Q: The target is phospholipase A2 AP-PLA2-I from Acanthaster planci.

Target sequence: NLYQFGKMVMCLGNLNVLEGLEYNGYGCYCGRGGKGTPLDDTDRCCKQHDECYERATDEMGCWSIETYATTYDYTKSKVSGKCTIKCKLESDYSRFTIRKKCKAFICECDRIGAQCFADKRSTFNRSLISYTKDKC

Starting nanobody, numbered sequentially: QLQLVESGGGLVQPGGSLRLSCEASGFIVSGFLMAWYRQAPGKQRELVAFIDIDGNTGYADSVKGRFTISRDNAKNTVYLQMNSLRPEDTAIYYCAKFDGYFAHPGFTYWGKGTPVTVSS

This is the structural model for those sequences.
């Protein structure tokens, strides 16, 4: 779910809640919806994450609500200050777990997205916070 | 239909106190990260305080020790207790609902705001 996703982003990027909330309305794709050409690498991370969720609904048979509300299994560990995220594989879920194909896929969307945000944090541009979407 | 209705703003002298309320409908406040933001004229909207789904709270440095965020799940309401108010606290205060700890891809829902003026 989106709370699990946020924990991944904060761990991998060494961000606090205040910093995570700065992504609200960032660029053309961060937050709700999106259109146009991504303005920078961080904005491109948002677009790619959106597209992963679209594949969940369009290709994996997942429900739209599952992309932000399903609770998946993953591990978060910090060794020598380095955060590592590992999603539980579909095959490792209990046979009694429902929707495990979607849980595994959505978790992987979130892990890849969180890593993207961490990798691109050095170019984060505060002037793009709450960007006027009409310009996209 | 989601609604956030802020109240409790007004005019107060420096050093005074106010308690803002944010009554939510259409969702349960304990299920989401709830926050107070403020916006002074000509300035960007800034985070003041948050309370997360586990009940953990956080504050902007400018208000730490003076403001307290809380919630009453029975009334589905989030509060901001503002003590030792300063002229710099003058702003419109907004309640916000977040879908997660990270403001993507979710939607941030904003109330209409309640004005607070701190002046002698």
């Amino acid at each position: 779910n989106l709370y699990q996703f946020g924990k991944m982003v904060m761990c991998l990027g060494n961000l606090n809640v205040l910093e995570g909330l700065e992504y609200n309305g960032y660029g053309c794709y961060c937050g709700r919806g999106g259109k146009g050409t991504p303005l920078d690498d961080t904005d491109r991370c948002c677009k790619q994450h959106d597209e992963c969720y679209e594949r969940a609904t369009d290709e994996m048979g997942c429900w739209s609500i599952e992309t932000y509300a399903t609770t998946y299994d993953y591990t978060k560990s910090k060794v020598s200050g380095k955060c590592t995220i590992k999603c539980k594989l579909e095959s490792d879920y209990s046979r009694f777990t429902i929707r495990k194909k979607c849980k595994a896929f959505i978790c992987e969307c979130d892990r890849i997205g969180a890593q993207c945000f961490a990798d691109k944090r050095s170019t984060f541009n505060r002037s793009l916070i709450s960007y006027t979407k009409d310009k996209c | 239909q989601l609604q956030l209705v802020e109240s409790g703003g007004g005019l107060v002298q420096p050093g005074g106190s106010l308690r803002l309320s944010c009554e939510a409908s259409g969702f349960i406040v304990s299920g989401f990260l709830m926050a107070w933001y403020r916006q002074a004229p000509g300035k960007q909207r800034e985070l003041v305080a948050f309370i997360d789904i586990d009940g953990n709270t956080g504050y902007a440095d400018s208000v730490k020790g003076r403001f307290t965020i809380s919630r009453d799940n029975a009334k589905n309401t989030v509060y901001l207790q503002m003590n030792s108010l300063r002229p710099e606290d003058t702003a419109i205060y907004y309640c916000a609902k977040f879908d997660g700890y990270f403001a993507h891809p979710g939607f941030t829902y904003w109330g209409k705001g309640t004005p607070v003026t701190v002046s002698s």

A: All structures and outcomes here are computed, not measured.

Q: Is predicted binding preserved, improved, or reduced following the binder substitutions Leu33Val + Phe50Ala + Ala103Tyr?

A: Improved, so this mutant becomes the parent sequence. In CDR1, Val33 loses a backbone hydrogen bond to target Tyr3 but rests against both Tyr3 and Leu21. In CDR2, Ala50 gives up packing against target Val17 and Leu18, while in CDR3, position 103 leaves target Asn24 for Leu2 and Gly31. The pose shifts: binder Phe98 loses its backbone hydrogen bond to target Tyr3, and binder Asp52 gains a hydrogen bond to that tyrosine and a salt bridge to target Lys7. The smaller side chains may let the nanobody resettle, but no substitution can be credited alone.

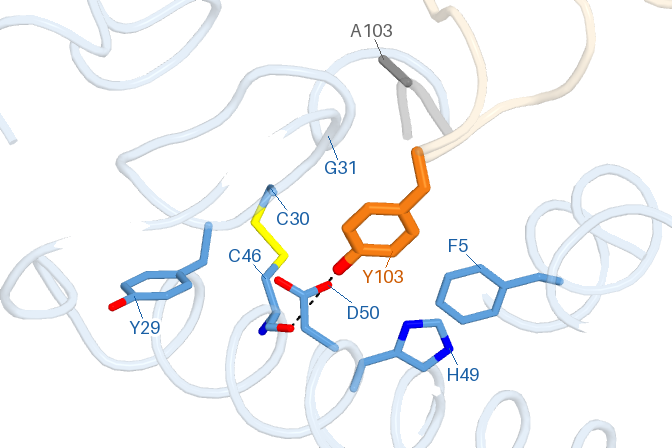
Ala103Tyr near target Phe5, Gly31 and His49, with the old binder laid onto the new pose (old side chain gray, new orange, target residues blue). Here and below, any dashes link polar atoms that lie close in one sampled model; only those that persist from model to model count as bonds in the text.

Q: Can Asn56Glu + Tyr101Phe be regarded as beneficial for engaging the target?

A: Yes, it is predicted to help, and both substitutions carry forward. CDR2 position 56 still only grazes target Lys7 and Val17. In CDR3, Phe101 covers the same target patch as the tyrosine: Tyr3, Gly6, Met10, Val17, Gly20 and Leu21. Dropping a hydroxyl may suit that largely nonpolar surface, and glutamate may complement the lysine, but the unchanged contacts do not settle it.

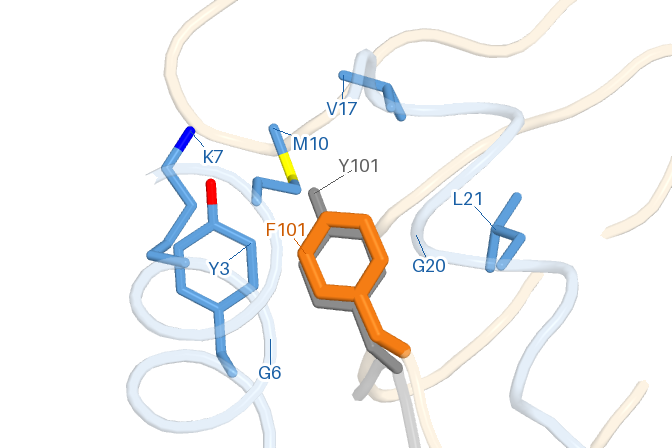
Tyr101Phe beside target Tyr3, Met10, Val17 and Leu21.

Q: Does Ile53Trp + Tyr103His compromise recognition of the target?

A: Yes, predicted recognition suffers, and the parent sequence stays. Binder His103 trades a backbone hydrogen bond to target Asn24 for hydrogen bonds to Gly31, Cys46, His49 and Asp50. Meanwhile, target Tyr3 loses backbone hydrogen bonds with CDR2 positions 53 and 54, and packing from binder Val33 and Asp52. That looser hold may outweigh the new bonds.

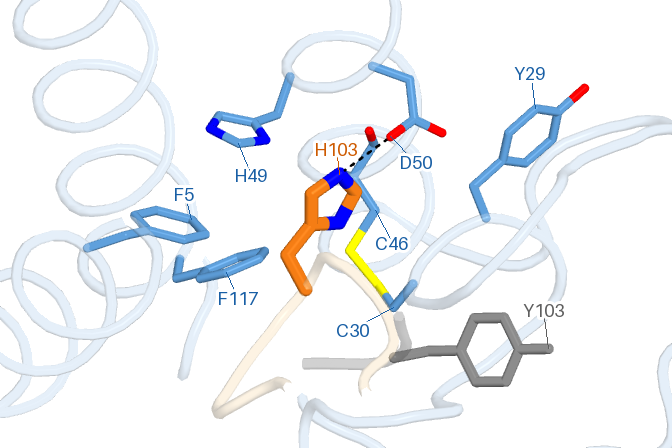
Tyr103His near target Cys46, His49 and Asp50, with the old binder laid onto the new pose.

Q: Is Asp54Gln + His104Phe a stronger binder than the parent sequence, or a weaker one?

A: A weaker one, as modelled. Binder Asp54 hydrogen-bonds to target Tyr3 and pairs with Lys7, whereas neutral Gln54 merely brushes the tyrosine. CDR3 position 104 moves from target Tyr68 to Gly31 and Arg32. The lost polar bonds are a plausible cause.

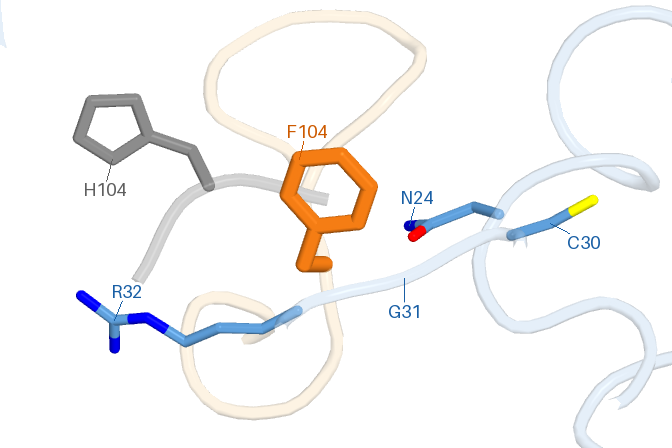
His104Phe near target Gly31 and Arg32, with the old binder laid onto the new pose.

Q: Is binding preserved, improved, or reduced following Ala50Phe + Phe101Ile?

A: Greatly reduced in the prediction. In the parent sequence, Ala50 sits against target Val17 and Phe101 spans the patch around target Met10. Restoring bulk at 50 might crowd the shifted interface, but the mutant cannot be placed reliably, so this is conjecture.

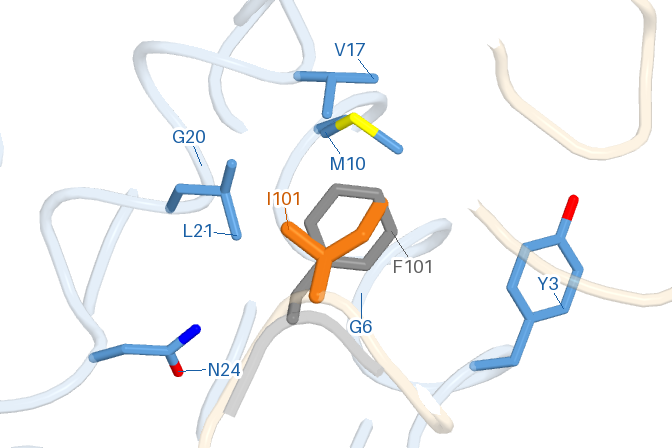
Phe101Ile with target Tyr3, Met10, Val17 and Leu21.

Q: Can Ile53Arg + Phe101Gly be considered beneficial?

A: No, it is predicted to make little difference, and the parent sequence stays. Binder Arg53 keeps isoleucine's packing and backbone hydrogen bond with target Tyr3. Gly101 surrenders the ring's broad contacts, while binder Pro105 gains packing against target Asn24 and Gly31. Either the ring matters less than its contacts suggest, or the other changes compensate.

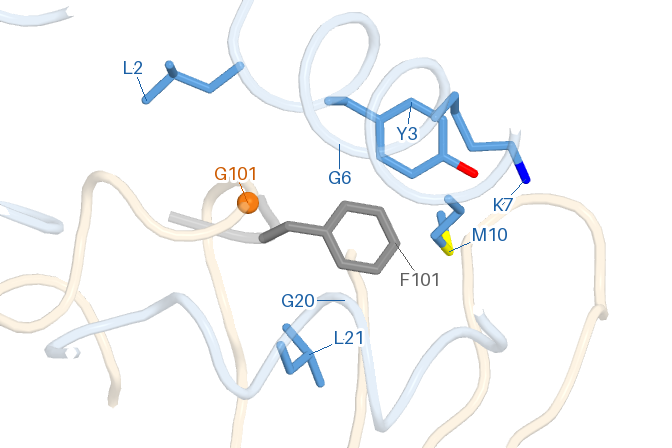
Phe101Gly with target Tyr3, Gly6, Met10 and Leu21.

Q: Does Glu56Asn + Phe98Ile compromise recognition?

A: Yes, computed recognition is poorer. Binder position 56 remains at the fringe of target Lys7 and Val17, and CDR3 position 98 still meets target Leu21. Binder Asp54 loses its backbone hydrogen bond to target Tyr3, which may contribute, but the contacts otherwise explain little.

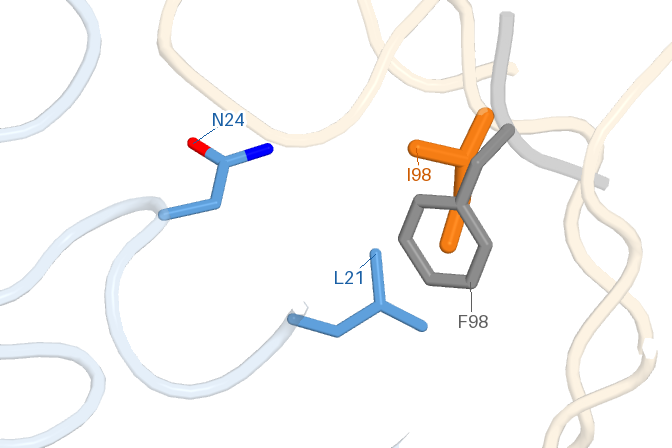
Phe98Ile beside target Leu21 and Asn24.

Q: Which better describes Asp52Met + Thr57Phe: stronger than the parent sequence, or weaker?

A: Much weaker, by prediction. Binder Met52 still lies against target Tyr3 and Val17 but cannot form aspartate's salt bridge to Lys7. CDR2 position 57 stays peripheral, and binder Val33 loses target Leu21. Binder Glu56 now pairs with the lysine, apparently without making up the loss.

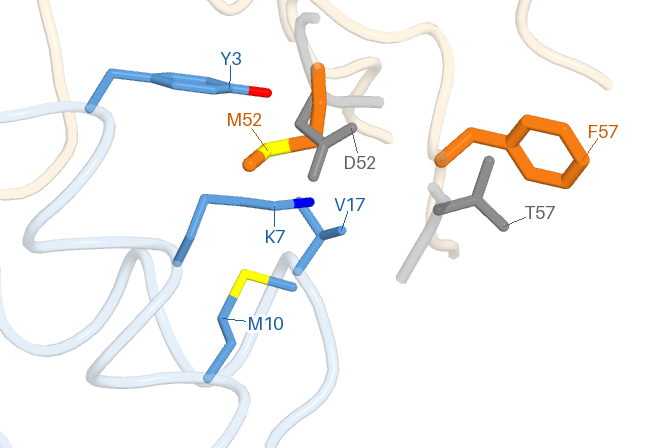
Asp52Met + Thr57Phe near target Tyr3, Lys7 and Val17.

Q: Is binding preserved, improved, or reduced with Ala35Leu + Phe102Asp + Tyr103Trp?

A: Predicted binding is sharply reduced. No dependable pose emerges, leaving only the old contacts as a guide. Binder Ala35 skims target Leu21, binder Tyr103 meets target Asn24, Gly31 and Arg32, and binder Phe102 nestles among target Phe5, Tyr23 and Phe117. Burying a carboxylate in that aromatic pocket is probably costly, though the larger side chains at 35 and 103 may also interfere.

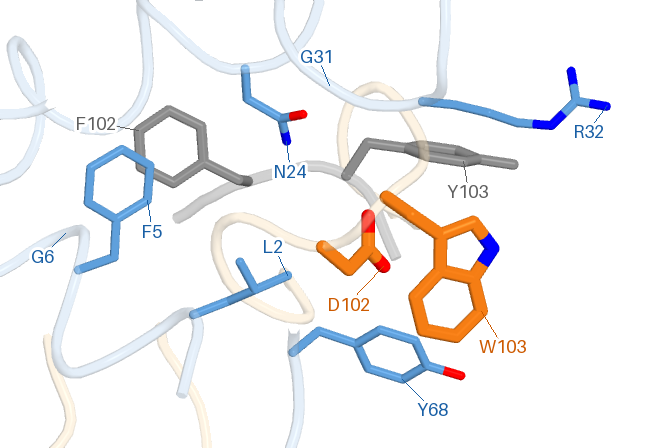
Phe102Asp + Tyr103Trp near target Phe5, Asn24 and Arg32, with the mutant laid onto the earlier design's pose.

Q: Can Val33Glu + Ile51Val + Phe102Ser be regarded as beneficial?

A: No, it is expected to be highly detrimental. Binder Ser102 makes a backbone hydrogen bond with target Asn24 but loses the aromatic pocket. Binder Glu33 loses target Leu21, position 51 remains marginal, and binder Asp52 and Asp54 each lose a contact with target Tyr3. Missing hydrophobic packing is a likely cause.

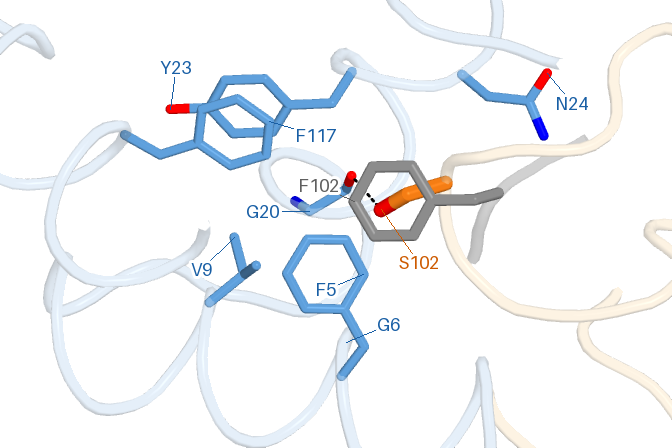
Phe102Ser with target Phe5, Tyr23, Asn24 and Phe117.

Q: Does Asp52Ile + Tyr59Thr compromise recognition?

A: Yes, it is compromised in the model. Binder Ile52 keeps the packing against target Tyr3 and Val17 but forfeits the Lys7 salt bridge, which binder Glu56 again picks up. Position 59 hardly reaches the target either way. Binder Asp54 also loses a hydrogen bond to target Tyr3. Together with the methionine result, this suggests that packing alone is insufficient at 52.

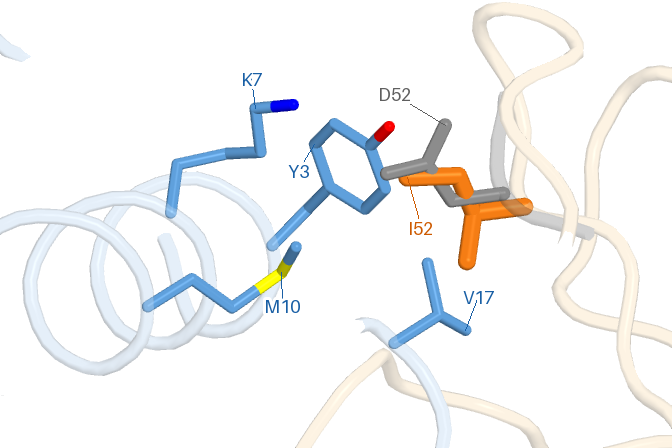
Asp52Ile beside target Tyr3, Lys7 and Val17.

Q: Is Asp54Leu + Glu56Val + Tyr103Ser stronger or weaker than the parent sequence?

A: It is predicted to be far weaker. It removes two acidic side chains near target Lys7, including a salt-bridge partner, and the ring lying against target Gly31 and Arg32. Any of these could matter, and the mutant's placement is too uncertain to tell them apart.

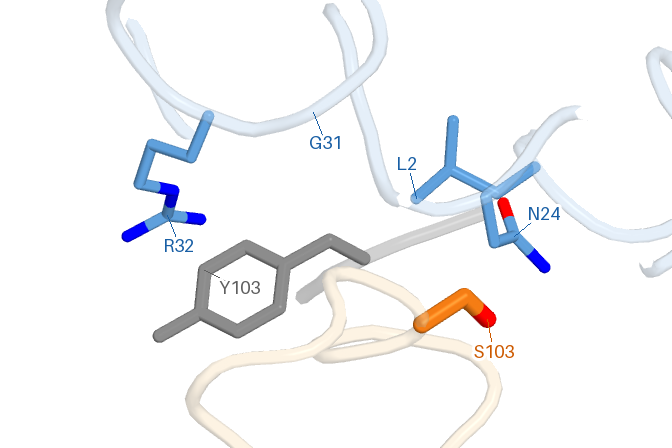
Tyr103Ser with target Asn24, Gly31 and Arg32.

Q: Is binding preserved, improved, or reduced following Phe101Pro + Phe102Tyr + His104Phe?

A: Reduced, according to the prediction. CDR3 rearranges: Pro101 only grazes target Tyr3, Tyr102 moves out to target Leu2 and Tyr3, and Phe104 leaves target Tyr68 for the pocket at Phe5, Val9 and Tyr23. Binder Val33 also loses target Tyr3. Putting another ring in the pocket seems not to offset the disruption.

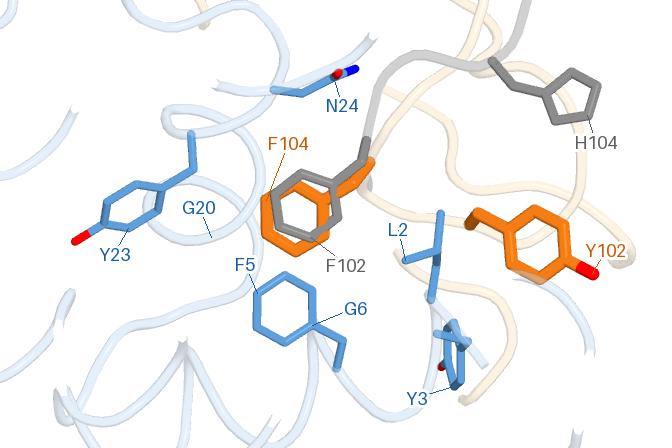
Phe102Tyr + His104Phe near target Tyr3, Phe5 and Tyr23, with the old binder laid onto the new pose.

Q: Is Val33Met + His104Val beneficial for engaging the target?

A: No, it is modelled as detrimental. Binder Met33 keeps valine's contacts with target Tyr3 and Leu21, whereas Val104 loses histidine's packing against target Tyr68. Binder Asp54 also drops its backbone hydrogen bond to target Tyr3. Either loss could contribute.

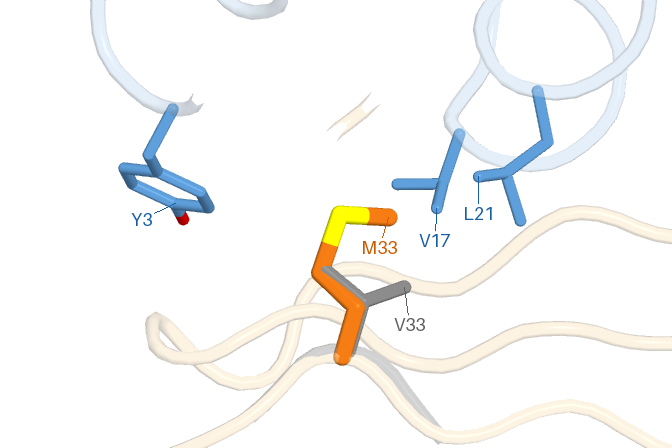
Val33Met beside target Tyr3, Val17 and Leu21.

Q: Does Phe98Glu + Asp99Met compromise recognition?

A: No, predicted recognition improves, and both substitutions join the parent sequence. Binder Glu98 still leans on target Leu21, and position 99 has no consistent target contact before or after. The gains lie further along CDR3: Gly100 and Phe102 form backbone hydrogen bonds to target Asn24, and Tyr103 reaches target Leu2. The pair may act indirectly, by adjusting the loop's shape.

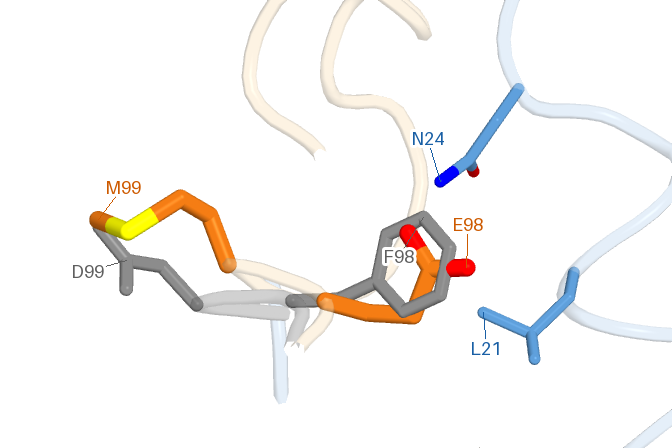
Phe98Glu + Asp99Met near target Leu21 and Asn24.

Q: Which better describes Gly58Tyr + Phe101Tyr + His104Phe: stronger than this parent sequence, or weaker?

A: Far weaker, as computed, so it is not kept. Binder Gly58 lies just beside target Asn16, Val17 and Leu18, where a ring might not fit, and binder His104 only brushes target Gly31. Tyr101 returns a hydroxyl to a patch that accommodates it in earlier designs. Without a trustworthy pose, the cause remains open.

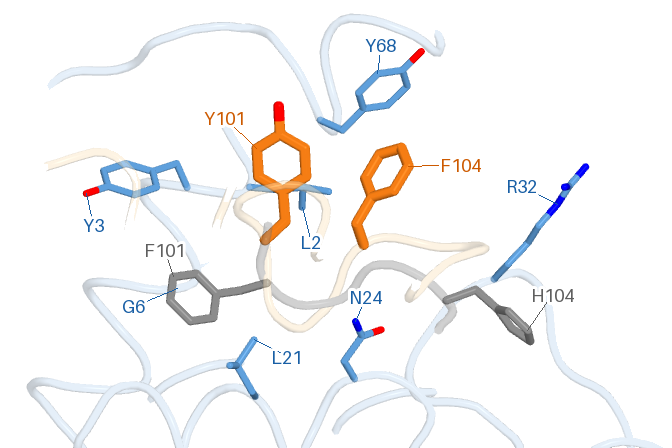
Phe101Tyr + His104Phe with target Tyr3, Leu21, Arg32 and Tyr68.

Q: Which design is best overall?

A: The one carrying Leu33Val + Phe50Ala + Asn56Glu + Phe98Glu + Asp99Met + Tyr101Phe + Ala103Tyr. It is predicted to bind far better than the starting nanobody, with a confidently modelled interface.

Final sequence: QLQLVESGGGLVQPGGSLRLSCEASGFIVSGFVMAWYRQAPGKQRELVAAIDIDGETGYADSVKGRFTISRDNAKNTVYLQMNSLRPEDTAIYYCAKEMGFFYHPGFTYWGKGTPVTVSS

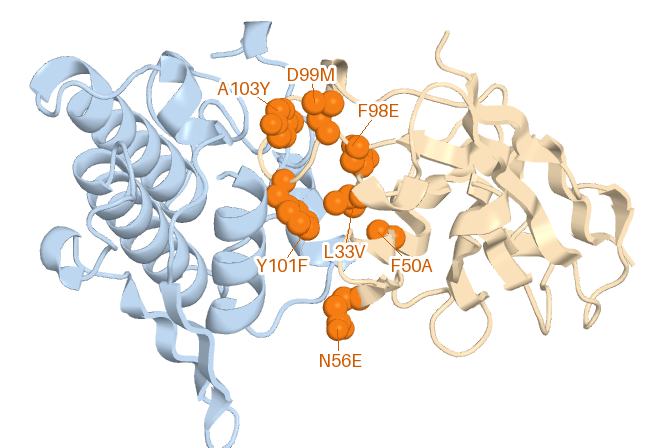
The final complex, with the target pale blue, the binder pale orange and side chains that differ from the start as orange spheres.

Q: What does this target want from a binder?

A: The predictions favor a polar grip on target Tyr3 and Lys7 beside hydrophobic packing, although no substitution appears alone, so individual roles are inferred. In CDR2, they favor aspartates at 52 and 54 to pair with the lysine, and backbone hydrogen bonds from 53 and 54 to the tyrosine. Compact binder Val33 and Ala50, with framework Leu47, cover target Val17, Leu18 and Leu21.

In CDR3, they favor Phe102 among target Phe5, Val9, Tyr23 and Phe117, Tyr103 against target Leu2, and a backbone positioned to bond with target Asn24. Binder Phe101 packs broadly, though glycine is tolerated there alongside Arg53. The predictions argue against removing the charge at 52 or 54, placing small polar or charged residues at 102, and, more tentatively, adding bulk at 50 or 58 or replacing His104 with a hydrophobic residue.